# Fitting a helix to a nonpolar surface with charged edges

A nonpolar surface bordered by charges poses a double problem: a binder must cover the oily side chains while leaving nearby acids and bases either paired or wet. The target here, a putative DNA packaging protein of the bacteriophage QLRG family from the Terrabacteria group, presents such a site to a 73-residue minibinder. All structures and outcomes below are computed predictions, and real binding may differ.

Target sequence: MVVTLEEAKLYLRVDGDEDDTLIANFINAAQELCEGILRYPLSEFIVIPEAVKQSMLYAIANLYEQRENMDMKSVIDVMTRLLFAYRKDGW

Starting binder: SQERLEEIRRRAQEALDFLEENRGNPEAADRLRRLLALRESFEANPGDVQRVNAAVMALQGLIFRAEDIAARQ

A model of the two together, with the target as the first chain:
């Protein structure tokens, strides 16, 4: 697992466990988007780069903010910049 | 709202149809399973903003992967 539940909770400053299932859902969503941007699964990394982890934490934090008008395009733009060095479409 | 949820349903169904056509690809089969679970998730709590936003994020990732599978076929 690229981002653990405990890592996400630490980043979000969450102390209790009542949101554990919700945050696990956010981790899964962030990974799906990250892999979509990269166009390959994160399991291909021998060592997960910090930029990849940071892109996921950024996505998770945006999901946690409870914004009805969340701007997915803006989130994708930020994640794409963080993931730039790891994209294969530079071919 | 109901219009937002119907838009999400439509996008999910389009991705499902595409992945079904590519079922012979193991990656597409895996993504199909994940998309079906995603659909069940956003139908369960359509008024939950955080869960709907998570569903939209995951759906976008699955769409990117479906487009990549199509491009390699």
């Amino acid at each position: 697992m690229v981002v653990t539940l405990e890592e996400a909770k630490l980043y979000l400053r969450v102390d209790g466990d009542e949101d554990d299932t919700l945050i696990a859902n956010f981790i899964n969503a962030a990974q799906e988007l990250c892999e979509g941007i990269l166009r390959y699964p994160l399991s291909e990394f021998i060592v997960i780069p910090e930029a990849v982890k940071q892109s996921m934490l950024y996505a998770i934090a945006n999901l946690y903010e409870q914004r009805e008008n969340m701007d997915m395009k803006s989130v994708i733009d930020v994640m794409t910049r963080l993931l730039f060095a790891y994209r294969k479409d530079g071919w | 709202s109901q219009e937002r949820l119907e838009e999400i349903r439509r996008r999910a169904q389009e991705a499902l149809d595409f992945l079904e056509e590519n079922r012979g690809n193991p990656e597409a089969a895996d993504r199909l399973r994940r998309l079906l679970a995603l659909r069940e998730s956003f139908e369960a709590n359509p008024g939950d903003v955080q869960r709907v936003n998570a569903a939209v994020m995951a759906l976008q990732g699955l769409i990117f992967r479906a487009e990549d599978i199509a491009a390699r076929q």

The binder's third helix lies across the site, setting Met57 among the target's Ala29, Ala30, Leu33, Ala59, Leu63 and Met72. Its second helix offers arginines to the target's Glu32 and Glu35. Each round modifies the baseline, the best design so far.

## The third helix and its flanks

Round 1 changes binder Val56 to Met in the third helix, and predicted affinity holds about level. Either side chain rests against target Met72, so the longer one finds no new partner. Valine stays.

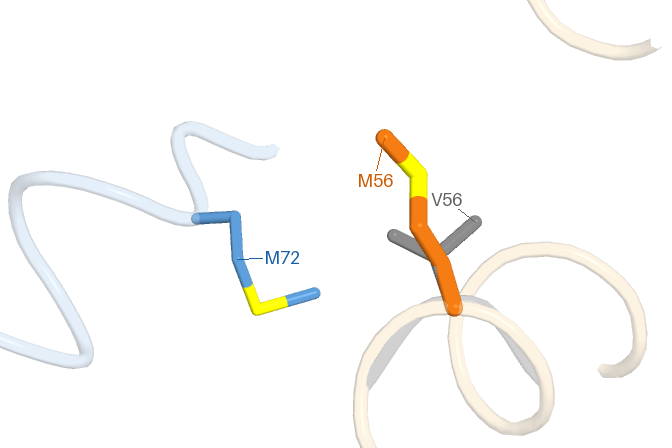
Val56 to Met beside target Met72, with the old side chain gray, the new one orange and the target blue. Here and below, any dashes link polar atoms that lie close in one sampled model; a bond that most other predictions lack is treated as absent in the text.

Round 2 combines Glu20 to Arg, Gln60 to Met and Leu62 to His, and performs much like the baseline in silico. Binder position 20, in the first helix, has no lasting target contact either way. In the third helix, Met60 keeps glutamine's contact with target Ile76 but loses Leu33, while His62 only grazes target Glu32, against which leucine packs. None is retained.

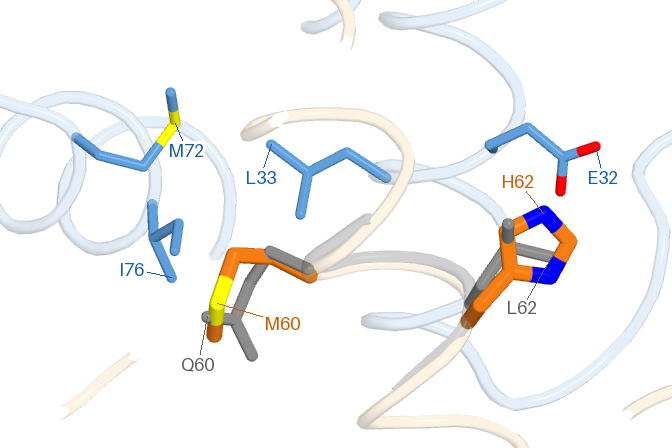
Gln60 to Met and Leu62 to His, with target Glu32, Leu33, Met72 and Ile76.

In round 3, Arg31 to Lys, Ala54 to Ile and Met57 to Gln bring a large predicted loss and are discarded. In the baseline, binder Arg31 pairs with target Glu32, Ala54 fits against target Phe26 and Leu63, and Met57 occupies the nonpolar center. The variant cannot be placed reliably on the target. Branched isoleucine may crowd a tight spot, and glutamine's amide may be costly to bury, but no substitution can be blamed individually.

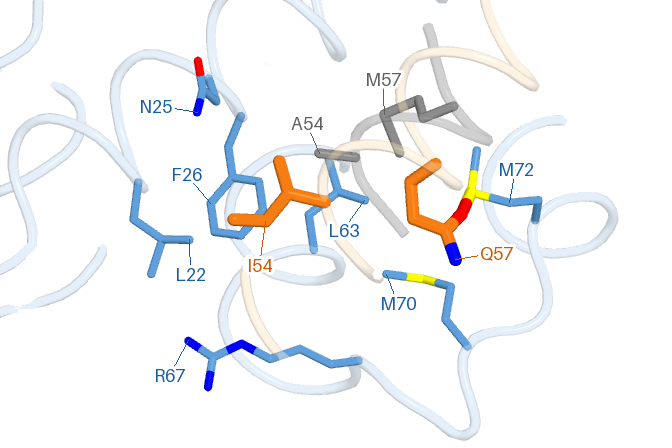
Met57 to Gln and Ala54 to Ile, with target residues including Phe26, Leu63 and Met72.

## The start of the third helix and the target loop

Round 4 introduces Val49 to Ala, Arg51 to Tyr and Val56 to Asp, which together are predicted to stabilize the complex. Binder Ala49 keeps valine's contact with target Glu68 and adds Arg67. Tyr51 lies against target Leu22, as arginine does, and also reaches Asn25, while Asp56 remains against target Met72. Elsewhere, binder Gln50 trades target Gln66 for Arg67, and Met57 loses target Ala30. An aromatic ring covering the leucine is a plausible benefit, though its effect is not isolated. All three enter the baseline.

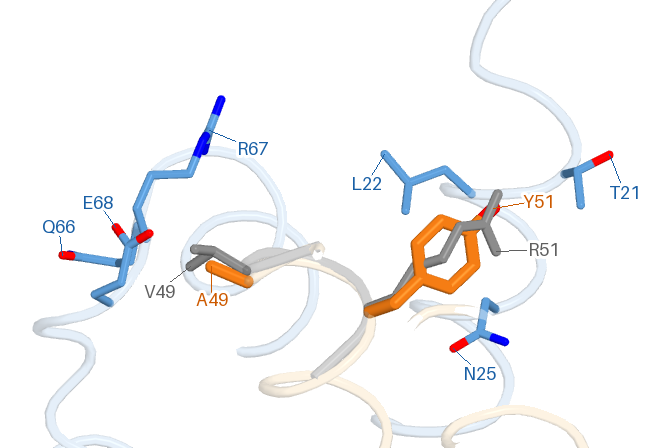
Arg51 to Tyr and Val49 to Ala, with target residues including Leu22, Asn25, Arg67 and Glu68.

Ala49 to Asn, in round 5, leaves predicted affinity essentially unchanged. Asparagine touches target Arg67 but gives up Glu68, and binder Gln50 gains a hydrogen bond to that same arginine. The exchange appears to be an even one, and alanine remains.

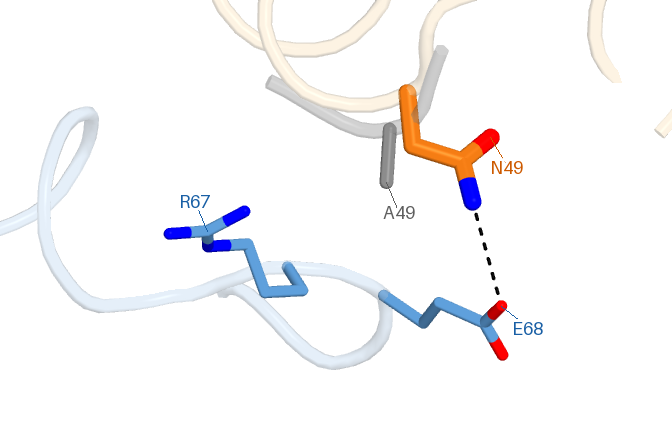
Ala49 to Asn beside target Arg67 and Glu68.

Round 6 takes Asn53 to Asp, with neither a clear predicted gain nor a loss. The binder's asparagine forms a hydrogen bond to the backbone of target Arg67 and leans on Met70. Aspartate, which lacks the amide donor, keeps only the Met70 contact, and binder Ala49 loses target Arg67 and Glu68. These loop contacts seem to count for little here. The baseline keeps asparagine.

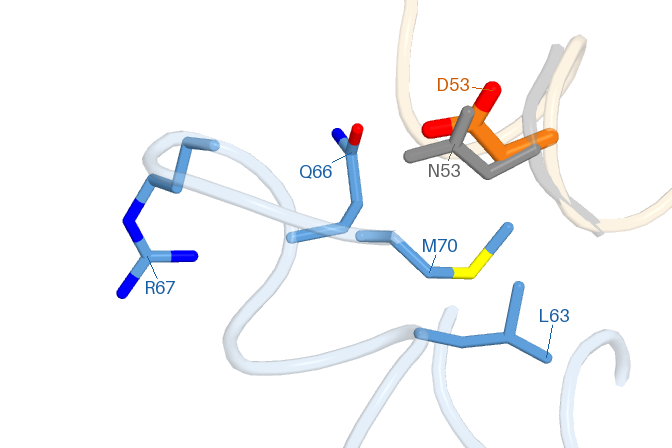
Asn53 to Asp, with target Leu63, Gln66, Arg67 and Met70.

Round 7 joins Arg34 to Leu, Asn53 to Ile and Ala54 to Leu, and predicted affinity falls steeply. No dependable bound arrangement emerges. The substitutions remove the charge that pairs with target Glu32 and the amide that bonds to the target loop, and add bulk facing target Phe26 and Leu63. As in round 3, a larger residue at binder position 54 accompanies the collapse, which suggests crowding without proving it. The set is dropped.

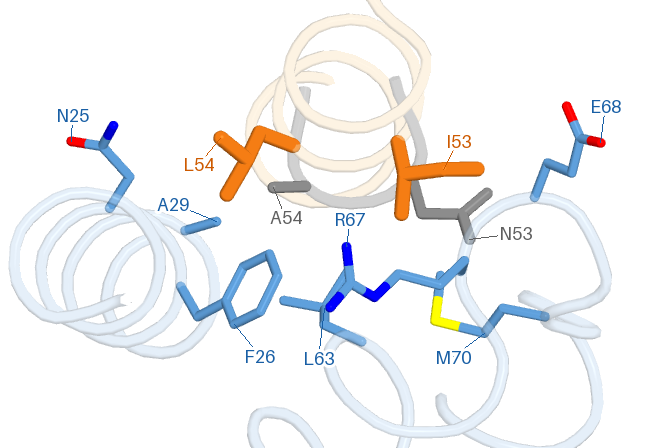
Asn53 to Ile and Ala54 to Leu, with target residues including Phe26, Leu63, Arg67 and Met70.

## The polar borders

In round 8, Leu62 to His on its own outperforms the baseline in silico and is carried forward. Leucine's packing against target Glu32 gives way to a glancing contact, and binder Arg31 regains its salt bridge to that glutamate. A compact polar ring may suit the neighborhood of a carboxylate better than a hydrocarbon does.

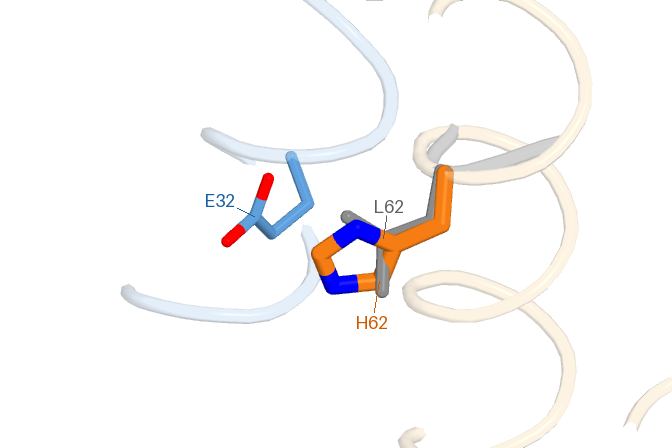
Leu62 to His beside target Glu32.

Round 9 changes Gln50 to Arg, and predicted affinity scarcely moves. Arginine preserves the contacts with target Leu22, Phe26 and Arg67 and the hydrogen bond to the Tyr64 backbone, and adds packing against Tyr64. It also puts positive charge near target Arg67, while binder Ala54 loses target Leu63. These effects may cancel, and glutamine stays.

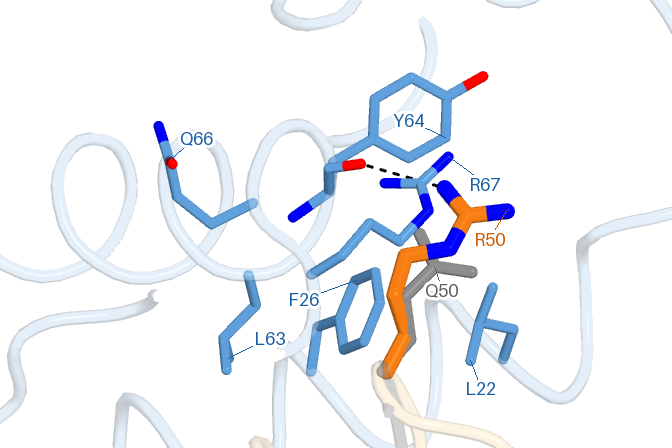
Gln50 to Arg, with target residues including Leu22, Phe26, Tyr64 and Arg67.

Asn53 to Asp returns in round 10, now alongside His62, and again roughly matches the baseline in silico. The backbone hydrogen bond disappears as before, and binder Ala49 loses target Arg67. Binder Arg34 gains a salt bridge to target Glu35, however, and Met57 reaches target Met70, perhaps in compensation. The substitution is not adopted.

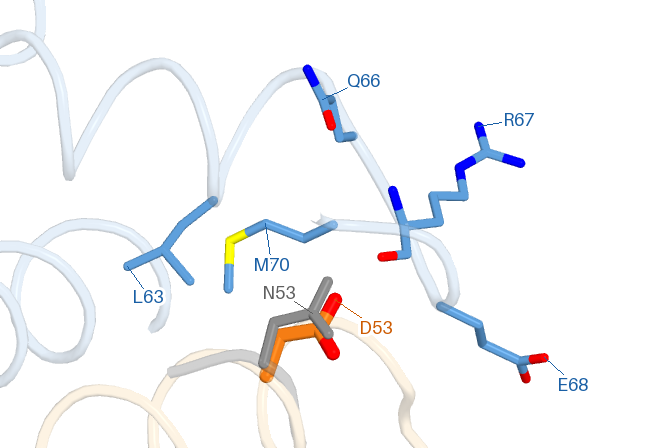
Asn53 to Asp, with target residues including Arg67, Glu68 and Met70.

Round 11 takes Ser41 to Ile in the second helix, for a predicted gain that resets the baseline. Serine has no persistent target partner, whereas isoleucine brushes target Asn25, and binder His62 settles closer to target Glu32. Such small contact changes hardly explain the result. Isoleucine might also improve packing within the binder.

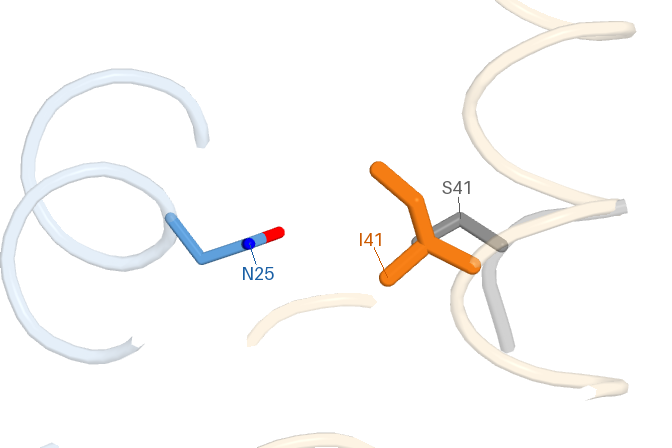
Ser41 to Ile near target Asn25.

With Arg31 to Ser in round 12, predicted affinity rises, and serine is kept. This second-helix position gives up salt bridges to target Glu32 and Glu35 and forms nothing lasting in their place. Binder Arg65 also loses its contacts with target Gly36 and Arg39, including a backbone hydrogen bond. The contacts do not account for the gain, although exposed salt bridges often contribute little because water competes for both partners.

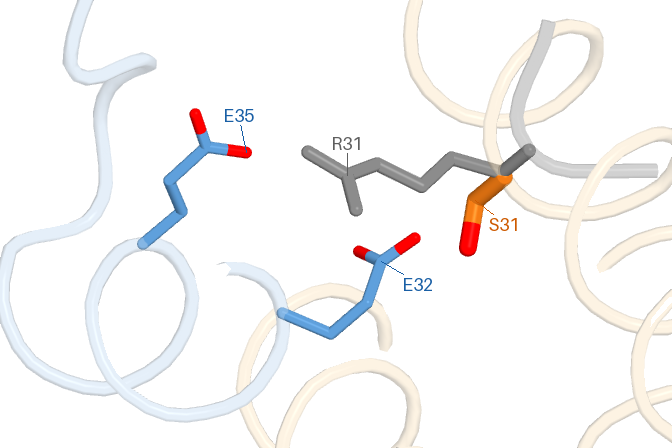
Arg31 to Ser, with target Glu32 and Glu35.

## The middle and later turns of the third helix

Round 13 tests Gln60 to Met alone, which is predicted to destabilize the complex. Glutamine spans target Leu33 and Ile76, but methionine touches only Ile76, and binder Asp56 loses target Met72. Fit appears to matter more than hydrophobicity here, and glutamine remains. A similar penalty may have masked the benefit of His62 in round 2.

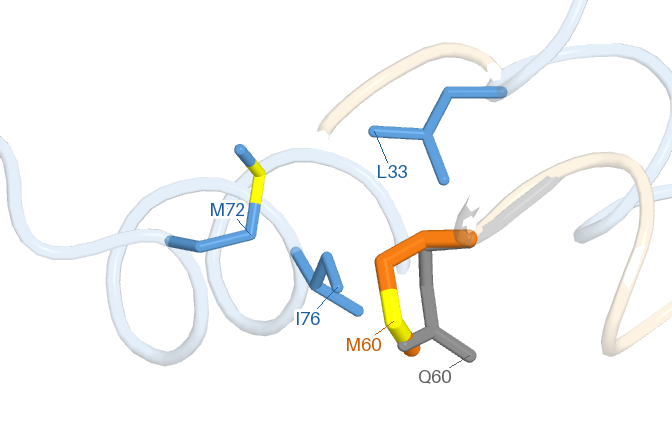
Gln60 to Met, with target Leu33, Met72 and Ile76.

In round 14, Ala58 to Met underperforms in silico and is set aside. Methionine keeps alanine's contacts with target Ala29 and Glu32 and adds Asn28, but binder Ala54, one turn away, loses target Leu63. The extra bulk may prop the helix away from the nonpolar surface.

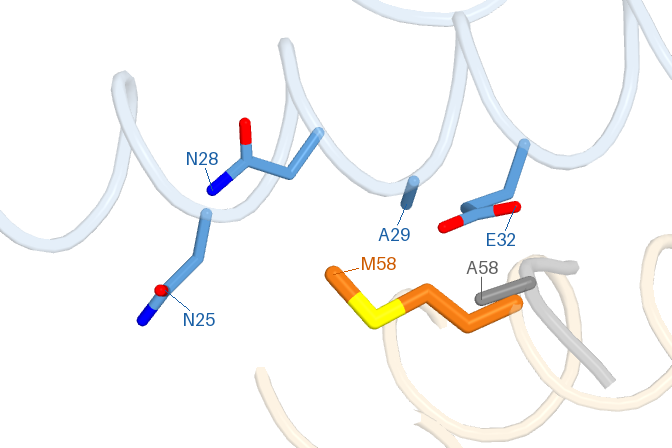
Ala58 to Met, with target Asn25, Asn28, Ala29 and Glu32.

Round 15 changes His62 to Tyr, and the predicted loss is large. Tyrosine presses against target Glu32, which histidine only skims in this baseline. The larger ring may crowd the carboxylate or screen it from water, consistent with leucine also trailing histidine, but the contacts leave the size of the loss unexplained. Histidine stays.

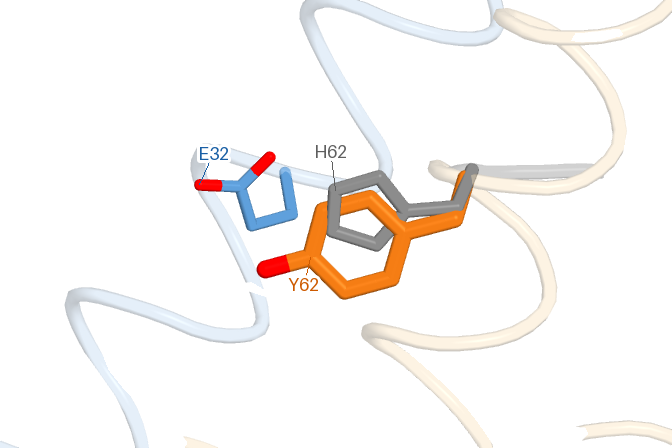
His62 to Tyr beside target Glu32.

Phe64 to Leu, in round 16, makes little difference to predicted affinity. Leucine still covers target Gly36 and Ile37 but lacks the ring's reach to Leu33 and Ile76. A smaller nonpolar side chain apparently suffices, though the baseline retains phenylalanine.

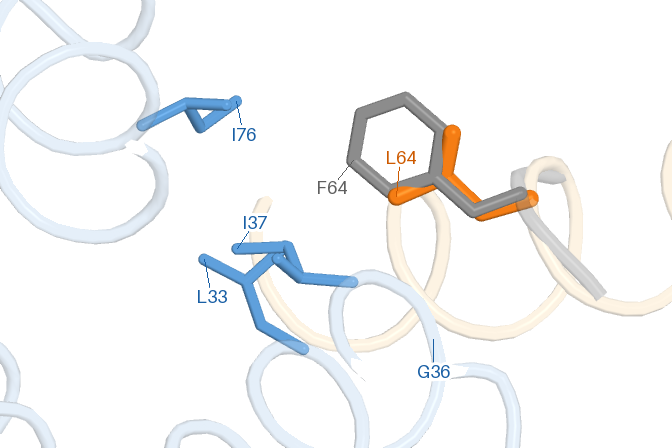
Phe64 to Leu, with target Leu33, Gly36, Ile37 and Ile76.

## The interface as a whole

The best design is the baseline set in round 12, which far outperforms the starting binder in silico and has a confidently predicted interface. It carries Arg31 to Ser, Ser41 to Ile, Val49 to Ala, Arg51 to Tyr, Val56 to Asp and Leu62 to His.

Final binder: SQERLEEIRRRAQEALDFLEENRGNPEAADSLRRLLALREIFEANPGDAQYVNAADMALQGHIFRAEDIAARQ

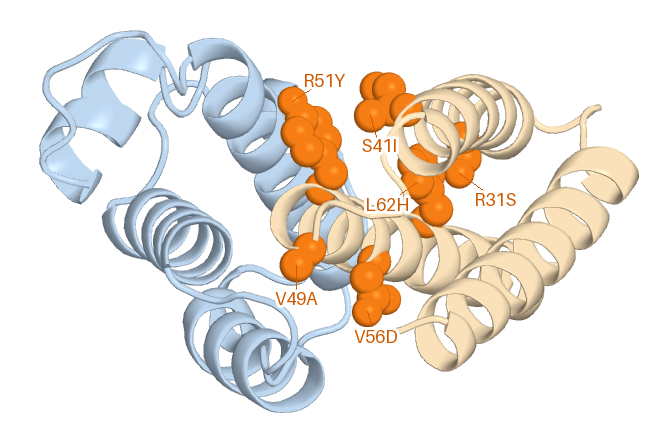
The final complex, with the target pale blue, the binder pale orange and side chains that differ from the start as orange spheres.

The predictions favor a helix that lies close against the target, with nonpolar Met57 at the center and small side chains at binder positions 54 and 58. The evidence is direct for position 58, but comes only from combined substitutions for 54 and 57. Around this center, the favored binder places Gln50 and Tyr51 on target Leu22, Gln60 across target Leu33 and Ile76, and phenylalanine or leucine at position 64 over target Gly36 and Ile37. Binder positions 49, 50, 53 and 56 tolerate some variation.

At the edges, the favored design pairs binder Arg34 with target Glu32 and Glu35, and binder Asp68 with target Arg39. The predictions prefer histidine at binder position 62, isoleucine at 41 and serine at 31, although none holds a firm target contact in the final complex. They argue against bulk at the central alanines, methionine at 60 and especially tyrosine at 62, and against assuming that an extra contact or salt bridge will raise predicted affinity.